# Fitting a nanobody to the helices and strands of a monooxygenase

How does a binder cover an oily surface while satisfying the polar groups scattered across it? This site on an antibiotic biosynthesis monooxygenase from Actinomycetota mixes methionines, a tyrosine and aliphatic side chains with aspartates and accessible backbone. Burying hydrocarbon is generally favorable, but taking water away from a polar group is costly unless another partner replaces it.

Target sequence: MAKRVMIATMKANPGQRDELLAQFGDMFAVANAEAGTEVYTLVAGDDPDTVYMIEQYADQAAMDAHMGSESLAALYPKIGPFMADGGAVMGSVHQQLG

Starting nanobody sequence: DVQLVESGGGLVQPGGSLRLSCAASGFTLSIFVMGWFRQAPGKEREFIGAIKWSSGFAFYAVSEWGRFTISRDNSKNTLYLQMNSLRPEDTAVYYCAAGAIFVVDNPKSYFYWGQGTLVTVSS

Predicted structure:
Amino acid sequence: MAKRVMIATMKANPGQRDELLAQFGDMFAVANAEAGTEVYTLVAGDDPDTVYMIEQYADQAAMDAHMGSESLAALYPKIGPFMADGGAVMGSVHQQLG
Amino acid sequence: DVQLVESGGGLVQPGGSLRLSCAASGFTLSIFVMGWFRQAPGKEREFIGAIKWSSGFAFYAVSEWGRFTISRDNSKNTLYLQMNSLRPEDTAVYYCAAGAIFVVDNPKSYFYWGQGTLVTVSS
Repeated sequence: MAKRVMIATMKANPGQRDELLAQFGDMFAVANAEAGTEVYTLVAGDDPDTVYMIEQYADQAAMDAHMGSESLAALYPKIGPFMADGGAVMGSVHQQLG
Repeated sequence: DVQLVESGGGLVQPGGSLRLSCAASGFTLSIFVMGWFRQAPGKEREFIGAIKWSSGFAFYAVSEWGRFTISRDNSKNTLYLQMNSLRPEDTAVYYCAAGAIFVVDNPKSYFYWGQGTLVTVSS
């Protein structure tokens, strides 16, 4: 089974990226405990308004479980006040270092 | 409390048109994507299309191009699905849903769901 990757992009409201970044502590605790979540990396982009989340899952079922979690649903209202826009792209791991 | 209520379903002849509505309450829509899904008897729930609420930009499943149009009315917090040239295979329960703007076509990324409205296209 191919490993699945999502790269989420979040655009913070001007001047509010630090507030946006600060909301993810509980989500990291949850992701760290999920056996099927292999990579969960919050990235401050070179553009001062941009944040990325780089995610890797053992398979599609693990990705679906994370995306349907109550923790993600609880996170969404917390980030909303600081976020102007967002999106994501997805794919499968083709080759990975390590 | 967050609620999504679909309406406008019913019986329609092949080739006909129908407009579904989804009234949203209890939350601020601007950071959400709003989607339409359907589920035919014995089949899995199928993505039809979605709209980013803030921009009005719509996404459609490839199989639905040209017949269905998604729109919204910001002042009424209402999502619409205009369905034209209906066929018997469009018979299904139609659901509206609200979810994260990161993933638009996966039902597991939607946090809130309506109860559904039945559309029957009979030949």

All structures and binding outcomes here are computed, and none is measured. Residues are numbered sequentially along each chain, without an antibody numbering scheme. Each candidate edits the working design, the best nanobody so far, and is compared with it.

## Lys52Asn and Val103Trp

Is predicted binding lost with Lys52Asn and Val103Trp? Yes, it declines sharply. In the starting design, Lys52 of the binder's CDR2 loop forms a salt bridge with target Asp85 and a hydrogen bond to the backbone of target Gly86. Val103 in CDR3 rests against target Met90.

Asparagine removes the charge and tryptophan adds considerable bulk, so either could be responsible. The candidate has no reliable pose from which to read new contacts, and neither edit is kept.

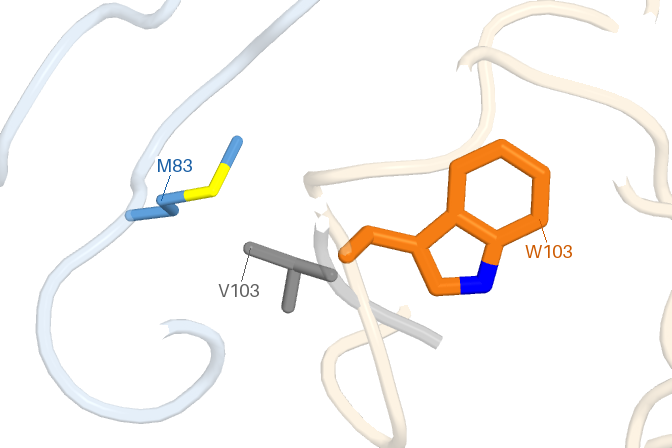
Val103Trp near target Met83, with the previous binder laid onto the new pose, the old side chain in gray, the new one in orange and the target in blue. Here and below, any dashes link polar atoms that lie close in one sampled model; some don't hold up in repeat predictions, and the text doesn't count them.

## Phe111Leu

If Phe111Leu is made, is the expected result a stronger or weaker binder? Much weaker. Phe111 in CDR3 lies against the target's helical residues Leu72, Ala73 and Tyr76. Leucine is also hydrophobic, yet it leaves the binder's placement uncertain, suggesting that this patch needs the breadth of a ring. Phenylalanine stays.

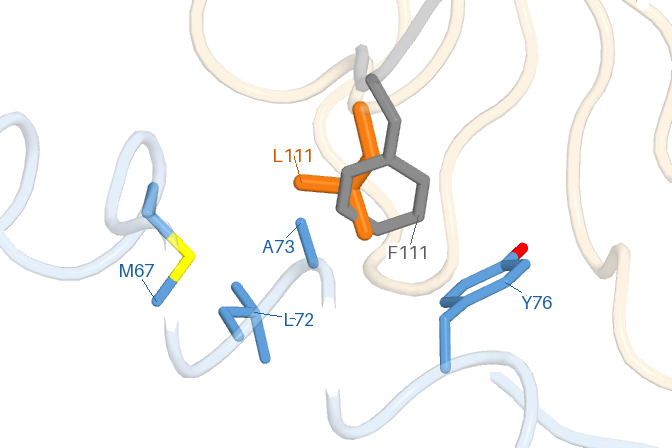
Phe111Leu with target Met67, Leu72, Ala73 and Tyr76.

## Phe32Met

Is the Phe32Met candidate predicted to bind better than, worse than or the same as the working design? Far worse. Phe32 in CDR1 leans on target Tyr76, whereas the methionine version yields no trustworthy arrangement. A flexible chain is probably a poor substitute for a rigid aromatic partner, and the edit is dropped.

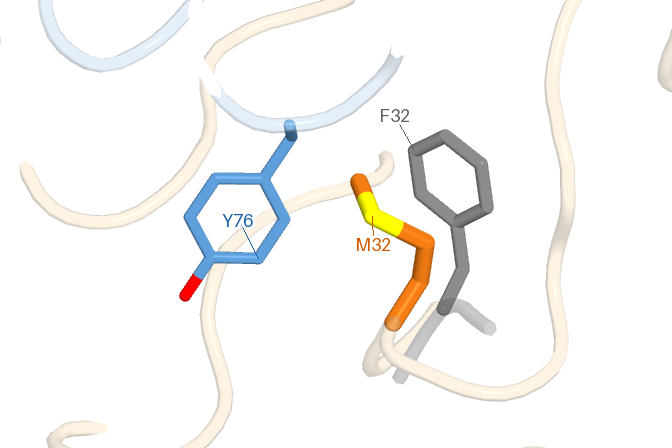
Phe32Met with target Tyr76.

## Asn106Ser

With Asn106Ser, would the modelled binder hold the target more firmly? No, much less firmly. Asn106 in CDR3 makes a hydrogen bond to target Asp64. Serine can form hydrogen bonds too, but it may be too short to reach this part of the target. No dependable pose is available to confirm that, and asparagine is retained.

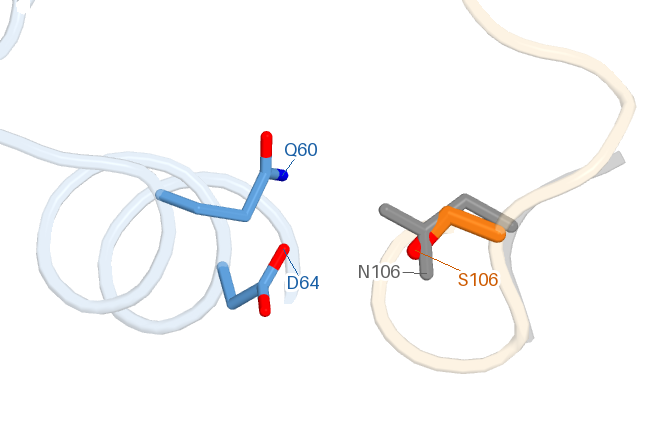
Asn106Ser with target Gln60 and Asp64.

## Lys108Gly and Ser109Gly

Do Lys108Gly and Ser109Gly cost predicted binding? Yes, a great deal. Both positions are in CDR3, where Lys108 only grazes target Asp64, Met67 and Gly68, and Ser109 just brushes target Met67.

Such faint contacts do not explain why the complex becomes poorly defined. Adjacent glycines may make the loop too flexible, though their separate effects are unknown. The pair is set aside.

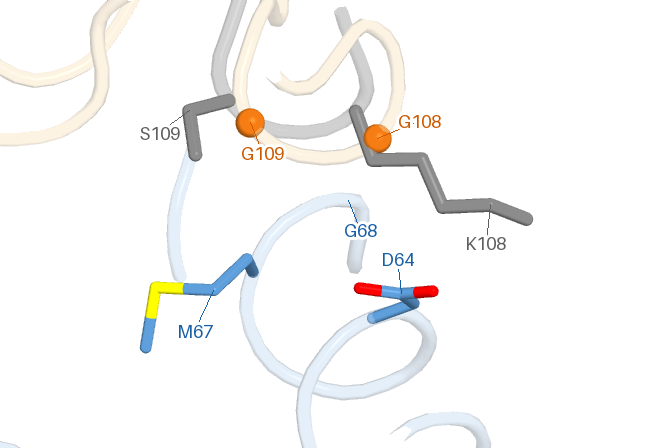
Lys108Gly and Ser109Gly with target Asp64, Met67 and Gly68.

## Ile31Leu and Phe102Ile

Would you expect a stronger or weaker binder from Ile31Leu with Phe102Ile? The prediction is far weaker. Ile31 in CDR1 touches target Tyr76 and Gly80, and its backbone hydrogen-bonds to that tyrosine. Phe102 in CDR3 nestles among target Met10, Tyr76, Ile79, Met83 and Gly87.

The edits preserve oily character but move a branch and remove a ring, and the binder can no longer be placed reliably. Shape seems to matter at one or both positions. Neither edit carries forward.

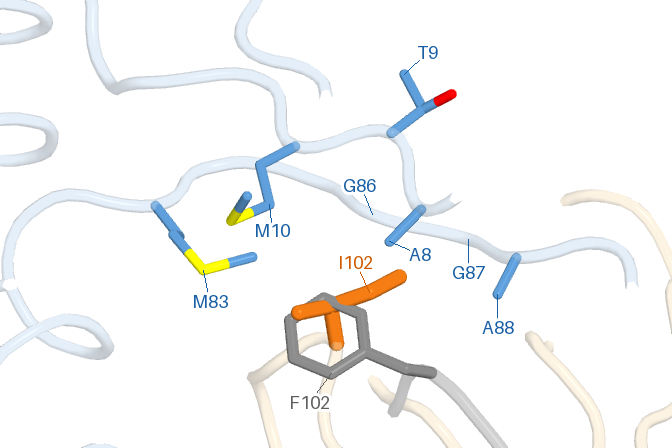
Phe102Ile with target residues including Ala8, Met10, Met83 and Gly87.

## Lys52Tyr and Asn106Tyr

Is computed binding better, worse or unchanged with Lys52Tyr and Asn106Tyr? Much worse. Large neutral rings replace the binder's partners for target Asp85 and Asp64, and no clear pose results. Tyrosine cannot reproduce lysine's salt bridge, and crowding is possible at either position. The effects cannot be separated, and the working design stands.

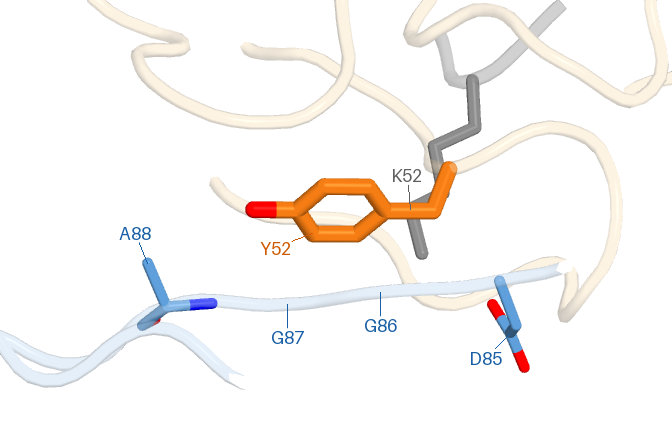
Lys52Tyr with target Asp85, Gly86, Gly87 and Ala88.

## Phe32Gly

Would Phe32Gly give a firmer predicted grip? No, a far looser one. Glycine deletes the CDR1 side chain that meets target Tyr76 and frees the backbone, leaving the docking uncertain. Together with the methionine result, this points to a need for a ring here. The edit is discarded.

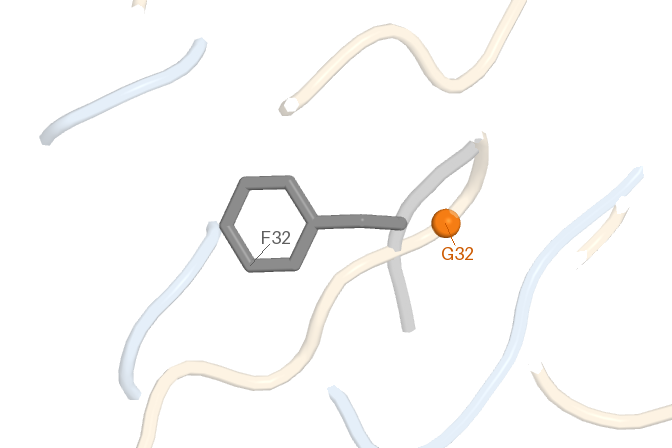
Phe32Gly, with the previous binder superimposed on the new pose.

## Ala100Val and Phe102His

Does modelled binding fall with Ala100Val and Phe102His? Yes, steeply. Ala100 in CDR3 sits against target Tyr76, where valine may lack room. Histidine keeps a ring at binder position 102 but brings polar nitrogens to a spot lined by target Met10, Ile79 and Met83. Either edit could account for the lack of a credible pose, and both are left behind.

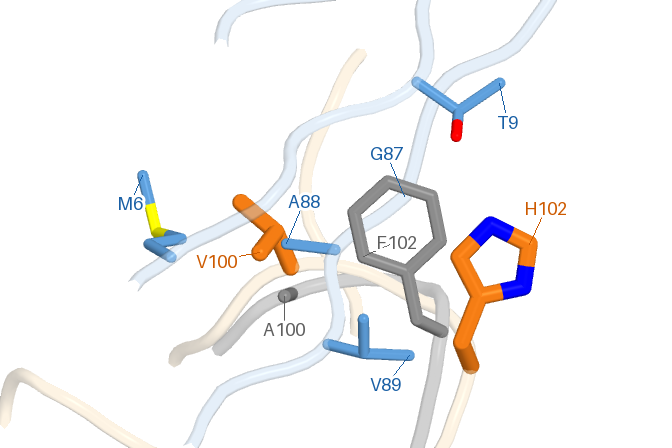
Phe102His and Ala100Val with target Met6, Thr9, Gly87, Ala88 and Val89, the previous binder overlaid on the new pose.

## Lys52Asn

If Lys52Asn is made alone, is the predicted binder stronger or weaker? Much weaker, so this edit does harm even without Val103Trp. Asparagine is neutral and shorter than lysine, and probably cannot engage target Asp85 and the Gly86 backbone in the same way. Its own contacts remain unresolved, and lysine stays.

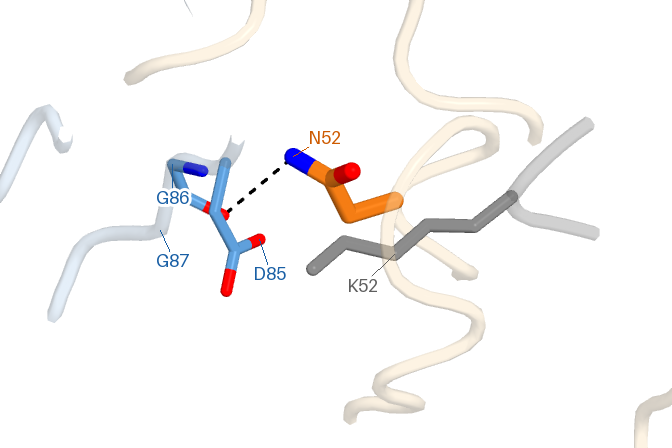
Lys52Asn with target Asp85, Gly86 and Gly87.

## Lys108Tyr

How does Lys108Tyr compare in predicted binding: better, worse or the same? Better. Where the binder's lysine only skims target Asp64, Met67 and Gly68, tyrosine settles against Asp64.

A lysine near an aspartate looks attractive, but this one forms no salt bridge in the model, so trading its charge for closer packing plausibly pays. This candidate becomes the working design.

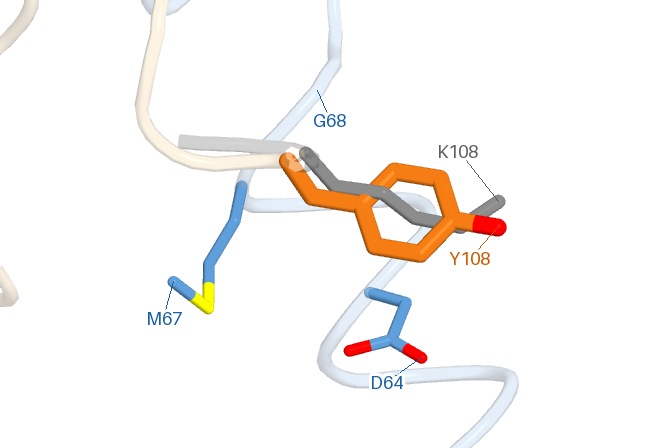
Lys108Tyr with target Asp64, Met67 and Gly68.

## Phe102Leu

Would the binder be expected to hold on more tightly with Phe102Leu? No, far less tightly. In the working design, binder Phe102 contacts target Met10, Tyr76, Met83, Gly86 and Gly87, and shares a backbone hydrogen bond with target Ala88.

Leucine gives no convincing pose. This edit isolates the position and suggests that hydrophobicity is insufficient without the ring's size and flatness. Phenylalanine remains.

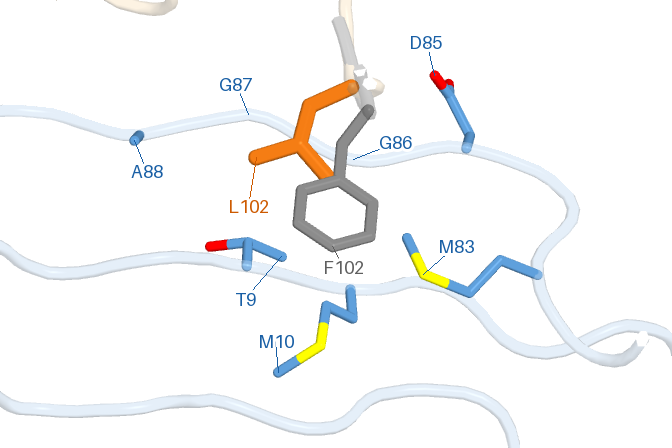
Phe102Leu with target residues including Met10, Met83, Gly87 and Ala88, the previous binder laid onto the new pose.

## Tyr108Ser

Is predicted binding lost with Tyr108Ser? Yes, it declines. Like tyrosine, the binder's serine lies against target Asp64. It also adds a backbone-to-backbone hydrogen bond with target Gly68, while binder Phe102 gains contact with target Ala8. These additions do not explain the decline, and the working design keeps tyrosine.

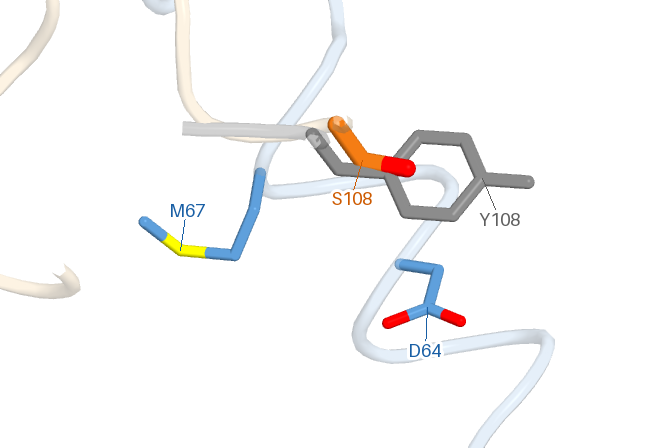
Tyr108Ser with target Asp64 and Met67.

## Phe32Tyr and Asn106Leu

If Phe32Tyr and Asn106Leu are made together, is the computed binder stronger or weaker? Much stronger. Binder Tyr32 preserves the ring contact with target Tyr76. Before the edit, binder Asn106 rests on target Met67, no longer making its original hydrogen bond to Asp64. Leucine instead meets target Met90, a suitably oily partner.

Elsewhere, binder Ile31 gains target Pro77 and Pro81, binder Ser109 gains target Met67, and binder Phe102 loses target Tyr76. The interface appears to settle into a better fit, though neither edit can take the credit alone. Both enter the working design.

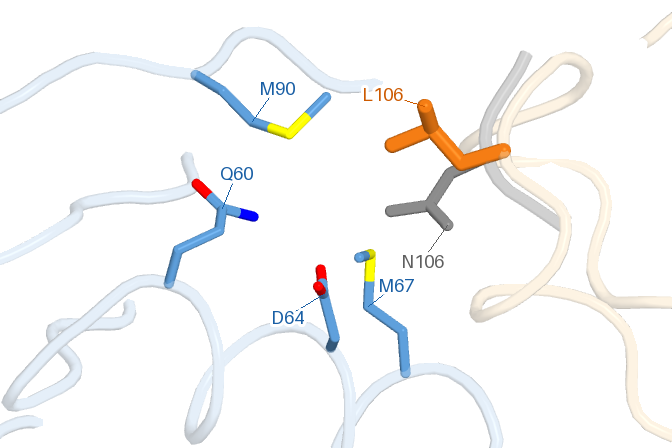
Asn106Leu with target Gln60, Asp64, Met67 and Met90.

## Ile31Leu and Ile101Thr

Is the candidate with Ile31Leu and Ile101Thr better, worse or the same in predicted binding? Far worse. Binder Ile31 now fits against target Tyr76, Pro77, Gly80 and Pro81, while Ile101 in CDR3 covers target Met83, Asp85 and Gly86. Both isoleucines hydrogen-bond to target Tyr76 through their backbones.

Leucine changes the branching, threonine is smaller and more polar, and the resulting pose is unreliable. Ile31Leu again has a companion edit, so its own effect is unknown. Both isoleucines stay.

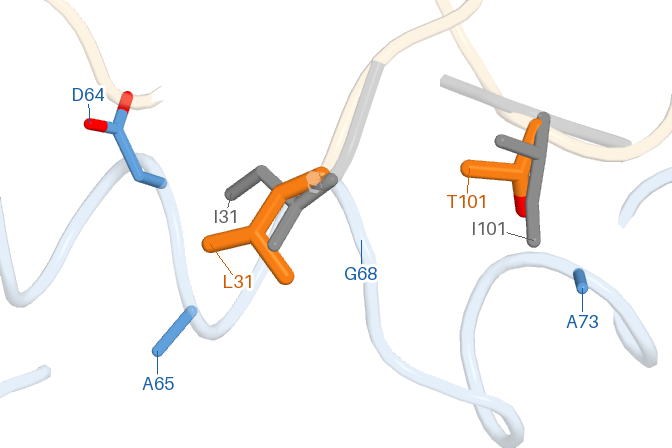
Ile31Leu and Ile101Thr with target Asp64, Ala65, Gly68 and Ala73, the previous binder superimposed on the new pose.

## Tyr108Ser in a binder carrying Tyr32 and Leu106

Would Tyr108Ser, made in the present working design, give a firmer modelled hold? Yes, a firmer one. Both tyrosine and serine lie against target Asp64 and share a backbone hydrogen bond with target Gly68, but serine also hydrogen-bonds to Asp64.

That bond is absent from the earlier serine candidate. The intervening edits may position the loop so that a short hydroxyl side chain can reach the aspartate, which would explain the reversal. Serine is carried forward.

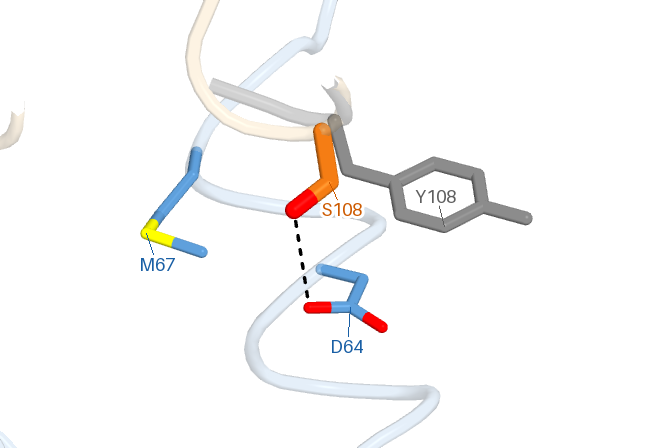
Tyr108Ser alongside target Asp64 and Met67.

## Lys52Leu

Does predicted binding suffer with Lys52Leu? Yes, severely. Leucine's side chain can supply neither the salt bridge to target Asp85 nor the hydrogen bond to target Gly86, and no well-defined complex emerges. As with asparagine and tyrosine, losing the charged tip is the likely problem. Lysine is kept.

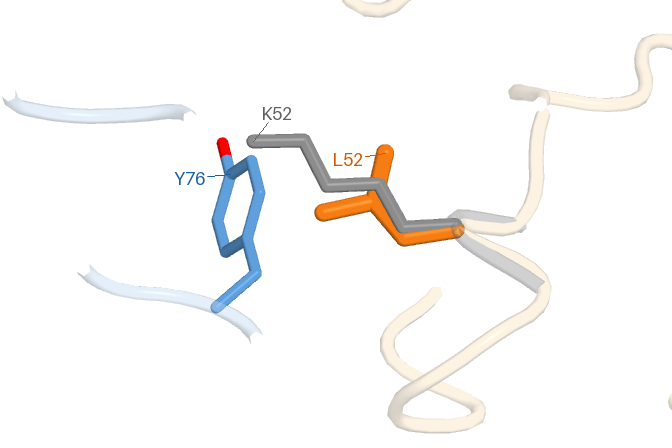
Lys52Leu with target Tyr76, the previous binder overlaid on the new pose.

## The resulting design

The best design overall carries Phe32Tyr, Asn106Leu and Lys108Ser relative to the start. It is predicted to bind far better, and its interface is modelled with confidence.

Final sequence: DVQLVESGGGLVQPGGSLRLSCAASGFTLSIYVMGWFRQAPGKEREFIGAIKWSSGFAFYAVSEWGRFTISRDNSKNTLYLQMNSLRPEDTAVYYCAAGAIFVVDLPSSYFYWGQGTLVTVSS

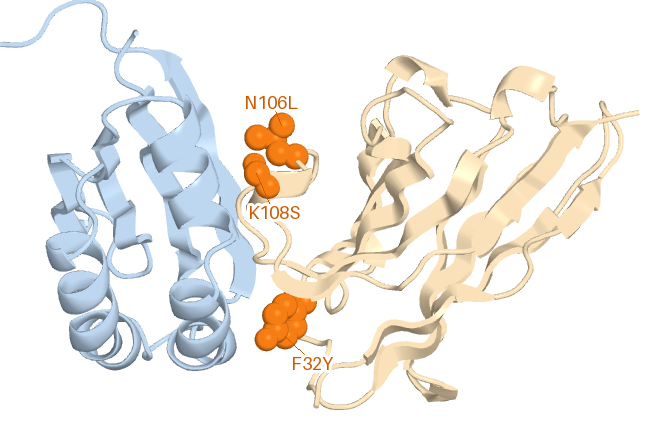
The whole final complex, with the target in pale blue, the binder in pale orange and the side chains that differ from the start as orange spheres.

## What this target wants from a binder

The predictions favor aromatic rings at binder position 32, against target Tyr76; at 102, among target Met10, Ile79 and Met83; and at 111, along target Leu72, Ala73 and Tyr76. They also favor a long, positive lysine at binder position 52, paired with target Asp85 and the Gly86 backbone.

Around these anchors, the preferred binder has nonpolar Ile31, Ala100 and Ile101, with Val103 and Leu106 against target Met90, although the evidence for each comes from paired edits. Binder position 108 depends on its surroundings: serine is favored over tyrosine where it can hydrogen-bond to target Asp64.

The predictions argue against replacing the anchoring rings with nonaromatic side chains, neutralizing binder position 52, shortening position 106 to serine, or putting glycines at both 108 and 109.